The starting design was a 65-residue minibinder that laid its second and third helices against 8-oxo-dGTP diphosphatase from Microbacteriaceae. All structures and binding outcomes here were computed, and none was measured.

Target: MLEELWEVVDADGAPLGRVTPRSAPEFGPGEYHLVVGTCVIAGDGRILVTRRAPGKSWAGRWEFPAGSALAGESGVLAARRELAEETGIDLPVAGFAPLSRVRESAKLFDLFVVEIDAVREVVPQPGEVDDWAWVDADAVFGASRSVDFALPWLPRLDAVERLVRGRIDCLRG

Starting binder: MDEEVEVYRAKLRKVLSDDDLRYLLMMSDENLKILRKAIEKRFGVNTYPISIEEFKEVLEQLAKH

Folding the sequences together gives this model.
């Protein structure tokens, strides 16, 4: 069965010279594939979250737009592509800045940030995203945690909270 | 009896889905420790200290029903 191929990388993200199919991925010890996500911050300080569609694991739970990098694809290009595919928001690569890398089981998870002038309408990708919202930082990180994130996101959010809040604080808004 | 562990388990039952439990039970001890801290912070489930082995037992118990 043909499908997307993932590049196998080491713990530092260096290619190991092997690919593995998405449908039946194979990872030995110390082997990972790159998964990326994007924290989109609007000029008023709100952050884009998307809801996982029916049929997916954690269906109905929220996340930042995210997905696996394809074989031969850099992390920042994957972040741009996944954002555009899932939400219709297509932004120049130069605007994406790295925030963190979290090492997970068989995954290196890289989170990027991009800032845009104002909140935008999302065009949700059928079968991947079934809802979206622009929420304040406290809904994501703080005491008013009203957004019910998919479980893997909890350590990812912890890793970037200070950096994201710092960027929002620099906005006048 | 471990009354505090029972309260801890009851709190987790309210916030962990079947998907969450399946994911957690597949984790290495190292990753599970990280996820446990994130869960406790996110849901305000602070309590009596238990070992990672005891935490696994709690998760297994929750996954049965």
């Amino acid at each position: 069965m043909l499908e997307e191929l993932w590049e196998v990388v080491d713990a530092d993200g260096a290619p190991l010279g092997r690919v593995t199919p998405r449908s039946a991925p194979e990872f030995g010890p110390g082997e990972y594939h790159l998964v990326v996500g994007t924290c989109v911050i609007a000029g008023d300080g709100r952050i884009l979250v998307t809801r996982r569609a029916p049929g997916k694991s954690w269906a109905g739970r929220w996340e930042f737009p995210a997905g696996s990098a394809l074989a031969g694809e850099s992390g920042v290009l994957a972040a741009r592509r996944e954002l555009a595919e899932e939400t219709g928001i297509d932004l120049p690569v130069a605007g994406f800045a790295p925030l963190s890398r979290v090492r997970e089981s068989a995954k290196l998870f890289d989170l990027f940030v991009v800032e845009i002038d104002a909140v935008r309408e999302v065009v949700p990708q059928p079968g991947e995203v079934d809802d979206w919202a622009w929420v304040d930082a406290d809904a994501v990180f703080g005491a008013s945690r009203s957004v019910d994130f998919a479980l893997p996101w909890l350590p990812r959010l912890d890793a970037v909270e200070r950096l994201v809040r710092g960027r929002i604080d620099c906005l006048r808004g | 009896m471990d009354e505090e562990v029972e309260v801890y388990r009851a709190k987790l039952r309210k916030v962990l889905s079947d998907d969450d439990l399946r994911y957690l039970l597949m984790m290495s001890d190292e990753n599970l420790k990280i996820l446990r801290k994130a869960i406790e912070k996110r849901f305000g489930v602070n309590t009596y200290p238990i070992s990672i082995e005891e935490f696994k037992e709690v998760l297994e118990q929750l996954a049965k029903h």

Binder helix 2 sat against the target's W58, R61, L151 and P152. Helix 3 covered the target's L151, L154 and P155, with charged side chains reaching R145, the V147 backbone, D158 and E161. This design was the first lead, and each trial made swaps in whichever binder was the current lead.

## Trial 1: I39F and K41D

In helix 3, I39 packed against the target's L151, and K41 formed salt bridges with its D158 and E161. The swaps were predicted to be severely damaging, leaving no reliable pose. Aspartate may repel those acids, and phenylalanine may crowd L151, but the effects could not be separated.

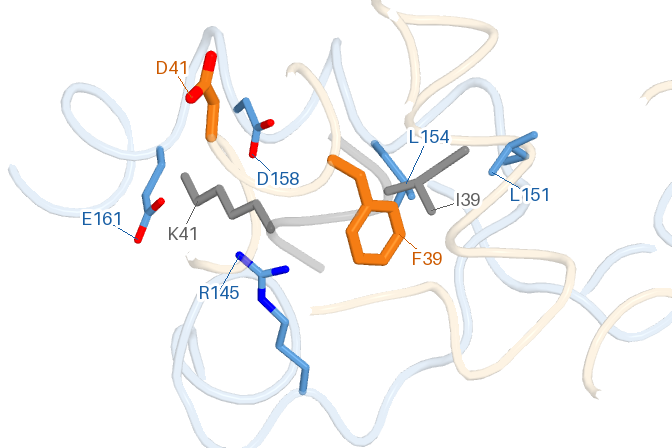
I39F and K41D overlaid on the lead's pose near L151, D158 and E161, with old side chains gray, new ones orange and target residues blue. Throughout, dashed lines are the polar contacts of just the one model drawn; the description keeps to bonds found in a majority of the models.

## Trial 2: D20L

D20, in helix 2, hydrogen-bonded to the target's W58, paired with R61 and rested against L151. The calculation strongly disfavored leucine and could not place the binder confidently. Leucine is similar in size, but can supply neither the hydrogen bond nor the charge, which probably explains the loss.

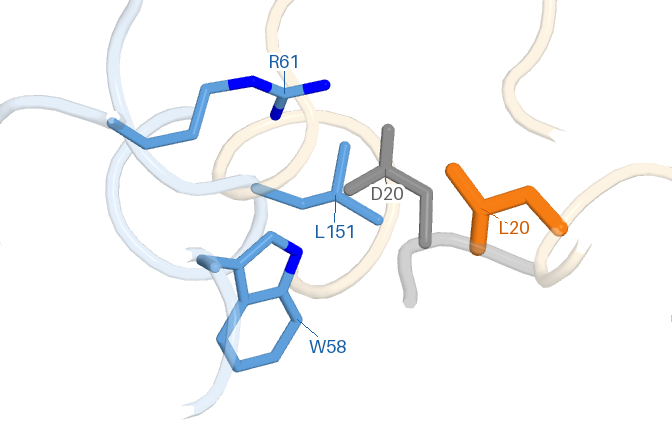
D20L overlaid on the lead's pose beside target W58, R61 and L151.

## Trial 3: K41T

This swap put a short, neutral side chain in place of the lysine paired with the target's D158 and E161. A weaker binder was expected. T41 made no lasting contact, although the binder's F43 now packed against target R145. The lost salt bridges were the likely cost.

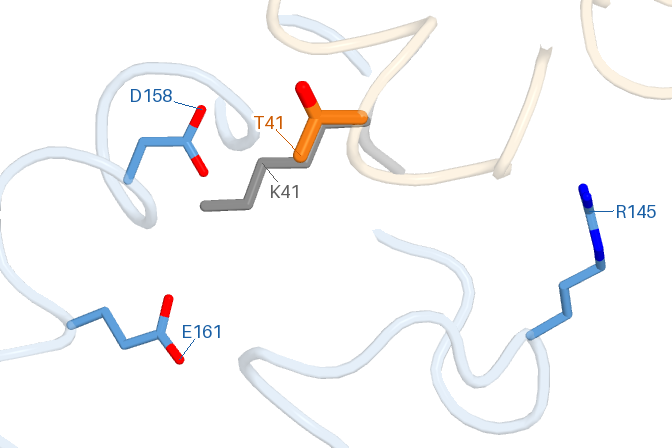
K41T with target R145, D158 and E161.

## Trial 4: V15L

V15, in helix 1, only grazed the target's R61. Leucine was predicted to impair binding severely, and no dependable pose emerged. So faint a contact does not explain the result, though the larger side chain might disturb the binder's own packing.

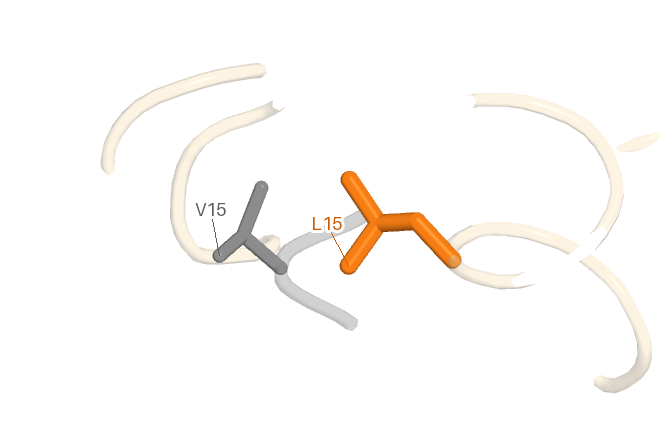
V15L overlaid on the lead's pose, with no target residue close enough to draw.

## Trial 5: Y23F and F43M

Y23, in helix 2, lay against the target's W58 and P152, while F43, in helix 3, brushed L154. The predicted effect was strongly negative. F23 kept both contacts and added L151, M43 skimmed R145, and the binder's D19 stopped packing on target W58. These modest shifts do not explain so large a drop or single out either swap.

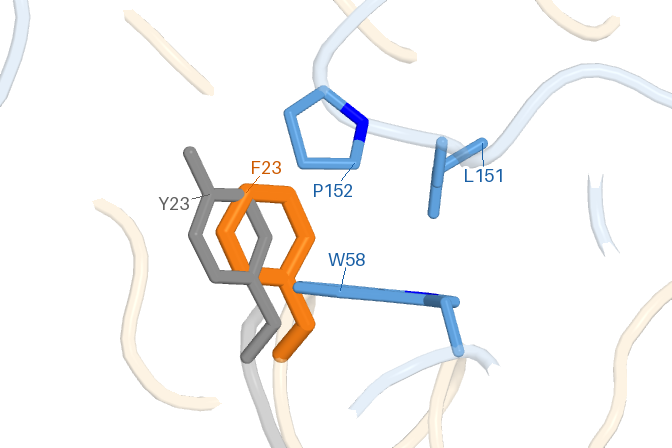
Y23F with target W58, L151 and P152.

## Trial 6: K41D and R42K

K41 paired with the target's D158 and E161, while R42 lay against R145 and L154 and hydrogen-bonded to the V147 backbone. The variant was expected to be a much weaker binder and had no convincing pose. Charge reversal may have hurt, and lysine, though positive, lacks arginine's broad hydrogen-bonding head.

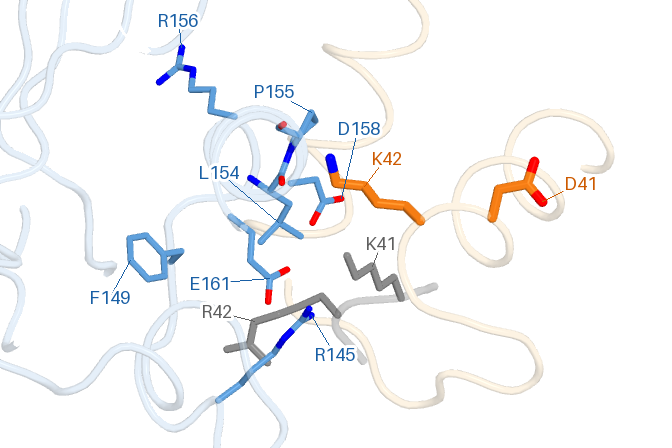
K41D and R42K overlaid on the lead's pose near target R145, L154, D158 and E161.

## Trial 7: I39H

Here only the isoleucine touching the target's L151 changed. Histidine was predicted to be highly damaging, with the binder's placement left uncertain. A polar ring probably fits poorly against leucine. Together with the earlier I39F variant, this suggested a preference for an aliphatic side chain.

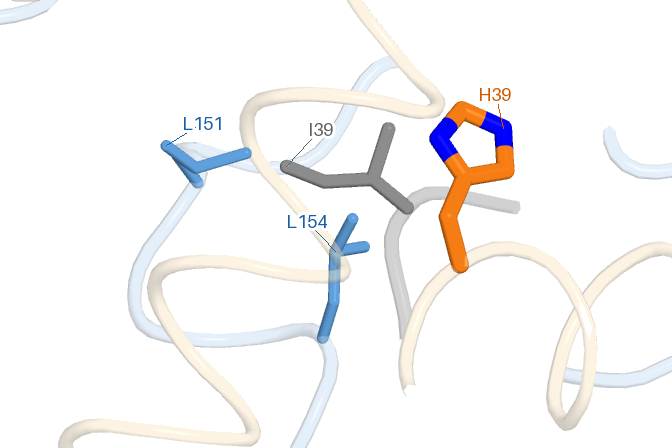
I39H overlaid on the lead's pose beside target L151 and L154.

## Trial 8: L16P and D20S

L16, in the loop before helix 2, lightly touched the target's L151, and D20 engaged W58, R61 and L151. The calculation heavily disfavored the pair and found no trustworthy pose. Serine cannot form the salt bridge, and proline may distort the loop, so either could be responsible.

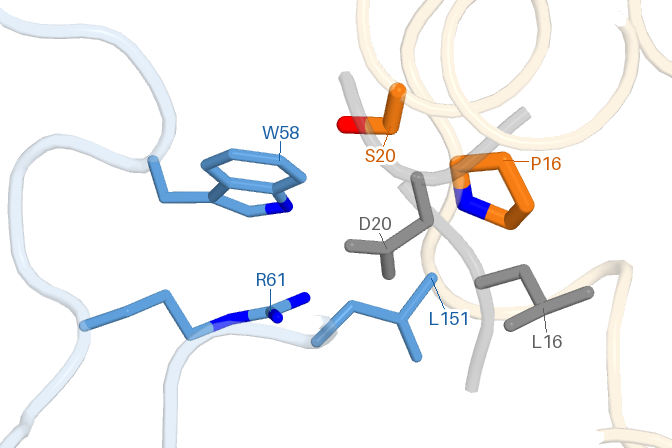
L16P and D20S overlaid on the lead's pose near target W58, R61 and L151.

## Trial 9: R36M

R36 sat in helix 3 without any persistent target contact. The predicted effect of methionine was sharply negative, and the pose became unreliable. The interface contacts offer no explanation.

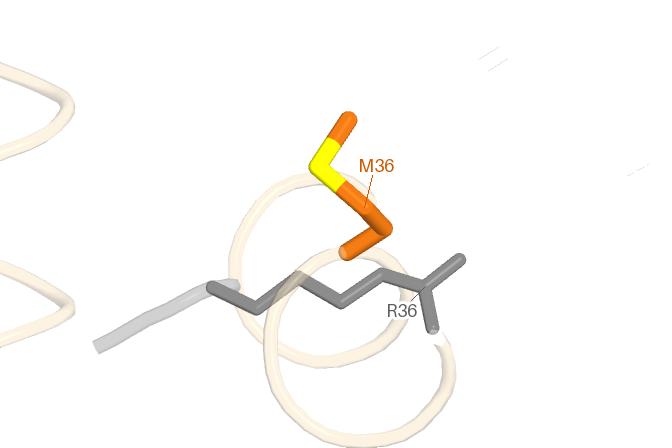
R36M overlaid on the lead's pose, with no target residue near enough to draw.

## Trial 10: S17D

S17, in the loop before helix 2, made glancing contact with the target's W58 and R61. Aspartate was predicted to impair binding greatly, with no settled pose. An acid near R61 looks attractive, but it might have repelled the binder's own D19 and D20.

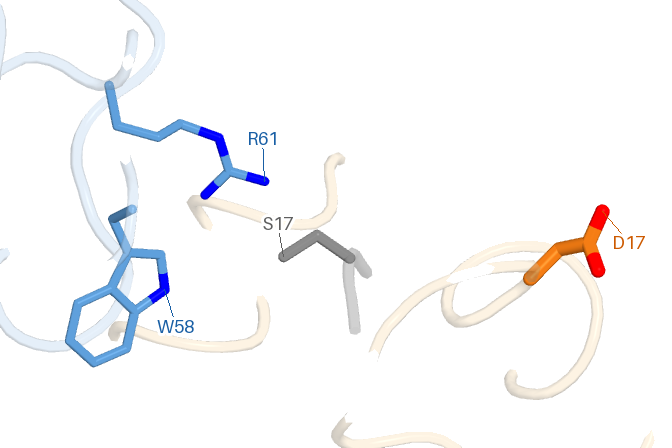
S17D overlaid on the lead's pose beside target W58 and R61.

## Trial 11: F43Y

This swap added a hydroxyl to the helix 3 ring that brushed the target's L154. It was predicted to be advantageous, and the variant became the current lead. Y43 packed against target R145. Tyrosine plausibly suits arginine by offering both a flat face and a polar tip.

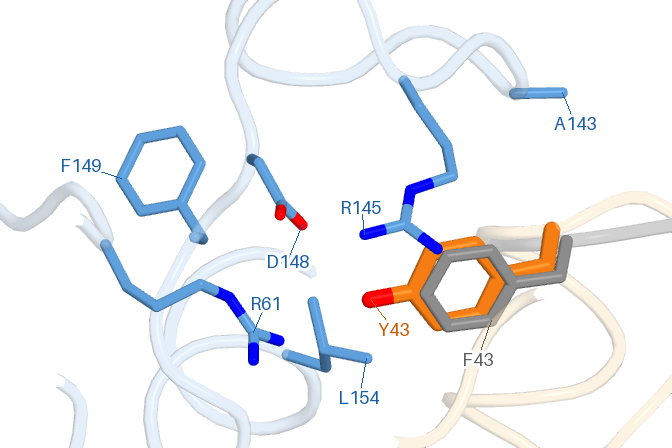
F43Y with target residues including R145, F149 and L154.

## Trial 12: D20L and A38Y

D20 still engaged the target's W58, R61 and L151, while little A38, in helix 3, nestled against L154 and P155. A far weaker binder was expected, and no credible pose was found. Tyrosine may be too bulky there, but D20L had already done comparable harm alone.

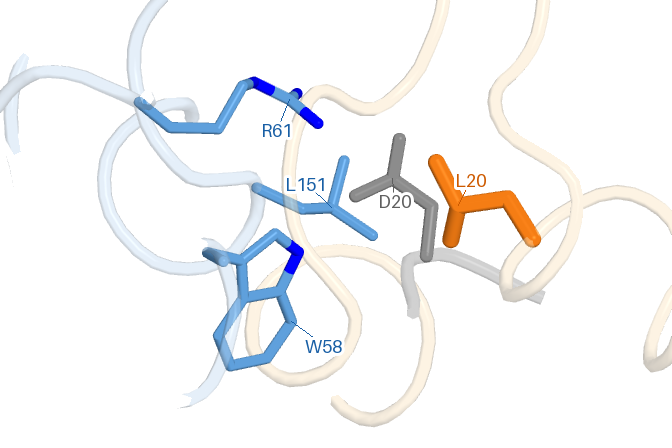
D20L with target W58, R61 and L151.

## Trial 13: L35I and R42L

L35, in helix 3, rested on the target's P155. In the current lead, R42 packed against L154 and hydrogen-bonded to the backbone of A139, V140, G142 and V147. The calculation strongly disfavored the swaps, leaving the pose in doubt. Leucine's side chain cannot make those bonds, a likely cost, although isoleucine may also have contributed.

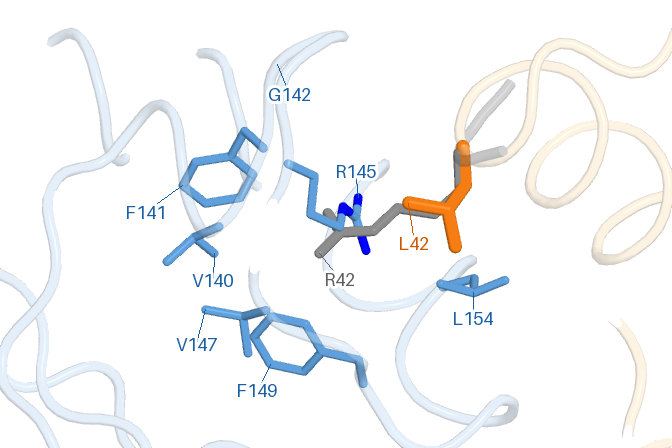
R42L with target residues including V140, G142, V147 and L154.

## Trial 14: D19M

D19, in helix 2, leaned against the target's W58 and hydrogen-bonded to its backbone. Methionine was predicted to be very damaging, and the binder had no well-defined placement. Losing the carboxylate, a good hydrogen-bond acceptor, probably outweighed any extra nonpolar contact.

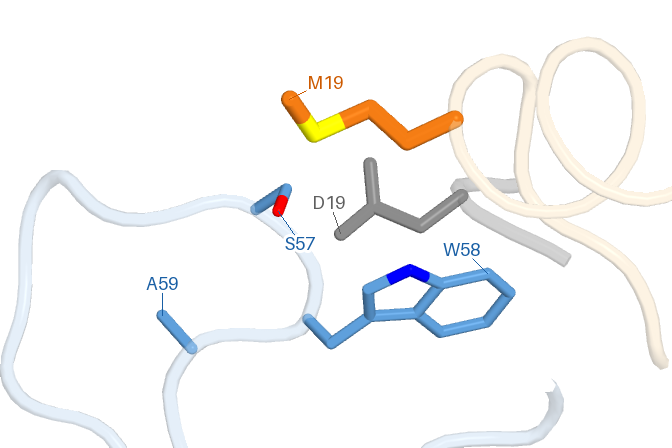
D19M with target S57, W58 and A59.

## Trial 15: L35N and Y43Q

L35 packed against the target's P155, and Y43 against R145. The predicted effect was negative. N35 only skimmed L151 and P155, while Q43 hydrogen-bonded to R145. The binder's D19 gained contact with target S57, but hydrogen bonds from S17 to target R61 and from R42 to the V147 backbone disappeared. The new contacts apparently could not offset the lost packing and bonds.

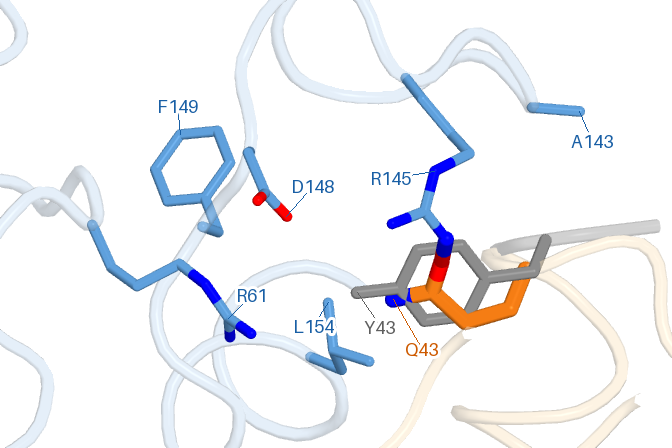
Y43Q with target residues including R145, F149 and L154.

## Trial 16: D20L and Y43E

These swaps removed the acid facing the target's W58 and R61 and replaced the ring lying against R145. They were predicted to impair binding badly, yielding no reliable pose. Glutamate could in principle pair with R145, but D20L probably masked its effect, good or bad.

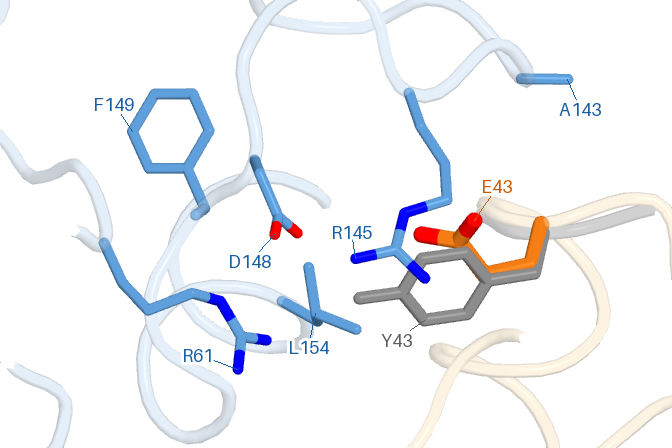
Y43E overlaid on the lead's pose near target R145, D148 and L154.

## Trial 17: D19E and N31Y

D19 packed against the target's W58 and bonded to its backbone, while N31, in helix 3, grazed S105. The variant was expected to be a stronger binder and became the current lead. E19 kept both interactions and reached S57, and Y31 packed against E104 and P155, though the binder's S17 lost its hydrogen bond to target R61. Both larger side chains plausibly extended the interface, but neither was tested alone.

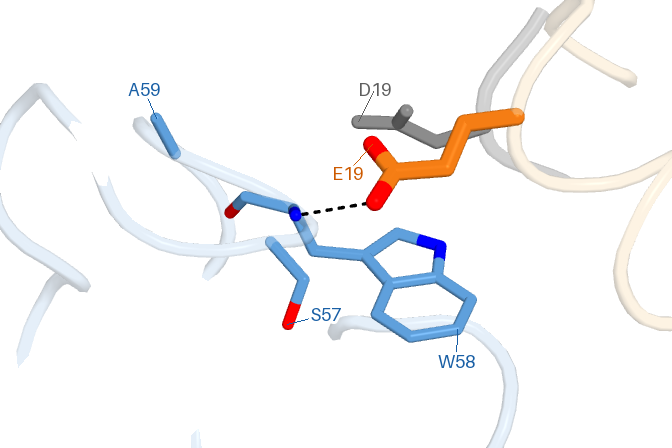
D19E with target S57, W58 and A59.

## Trial 18: Y31Q

Y31 lay against the target's E104 and P155. Glutamine was predicted to be tolerated, with about the same outcome, so the lead kept tyrosine. Q31 retained E104 and hydrogen-bonded to the R103 backbone. The binder's R42 gained a bond to the target's A139 backbone, while Y43 lost contact with L154. Hydrogen bonding seemed to compensate for lost packing.

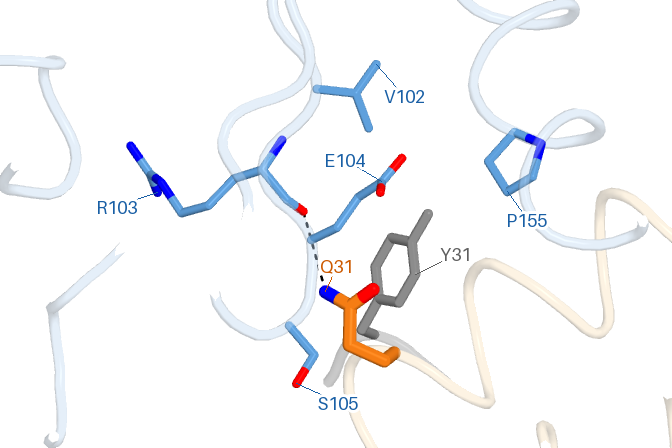
Y31Q with target R103, E104, S105 and P155.

## What this target wants

The best design came from trial 17 and carried D19E, N31Y and F43Y. It had a confidently modelled interface and was predicted to bind far better than the start.

Final binder: MDEEVEVYRAKLRKVLSDEDLRYLLMMSDEYLKILRKAIEKRYGVNTYPISIEEFKEVLEQLAKH

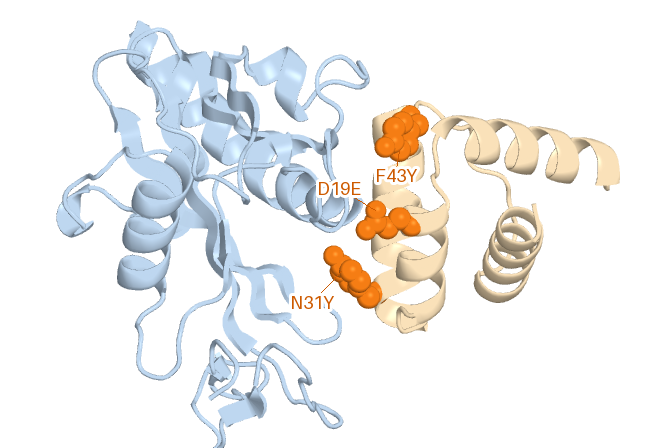
The final complex, with the target pale blue, the binder pale orange and side chains changed from the start as orange spheres.

The predictions favored a nonpolar center with polar anchors around it. Binder Y23, L24, I34, L35, A38 and I39 covered the target's L151, P152, L154 and P155, although only position 39 among these was changed alone.

At the target's W58 and R61, the predictions favored acids: aspartate at binder position 20, and glutamate or aspartate at 19. Helix 3 did best with lysine at 41 facing target D158 and E161, arginine at 42 reaching the V140 and V147 backbone, and tyrosine at 43 against R145. Position 31 accepted tyrosine or glutamine beside target E104.

The calculations argued against nonpolar replacements for the acids, removing the positive charge at 41, and histidine at 39. They also urged caution at binder V15, S17 and R36, where single swaps carried large predicted penalties despite little or no target contact.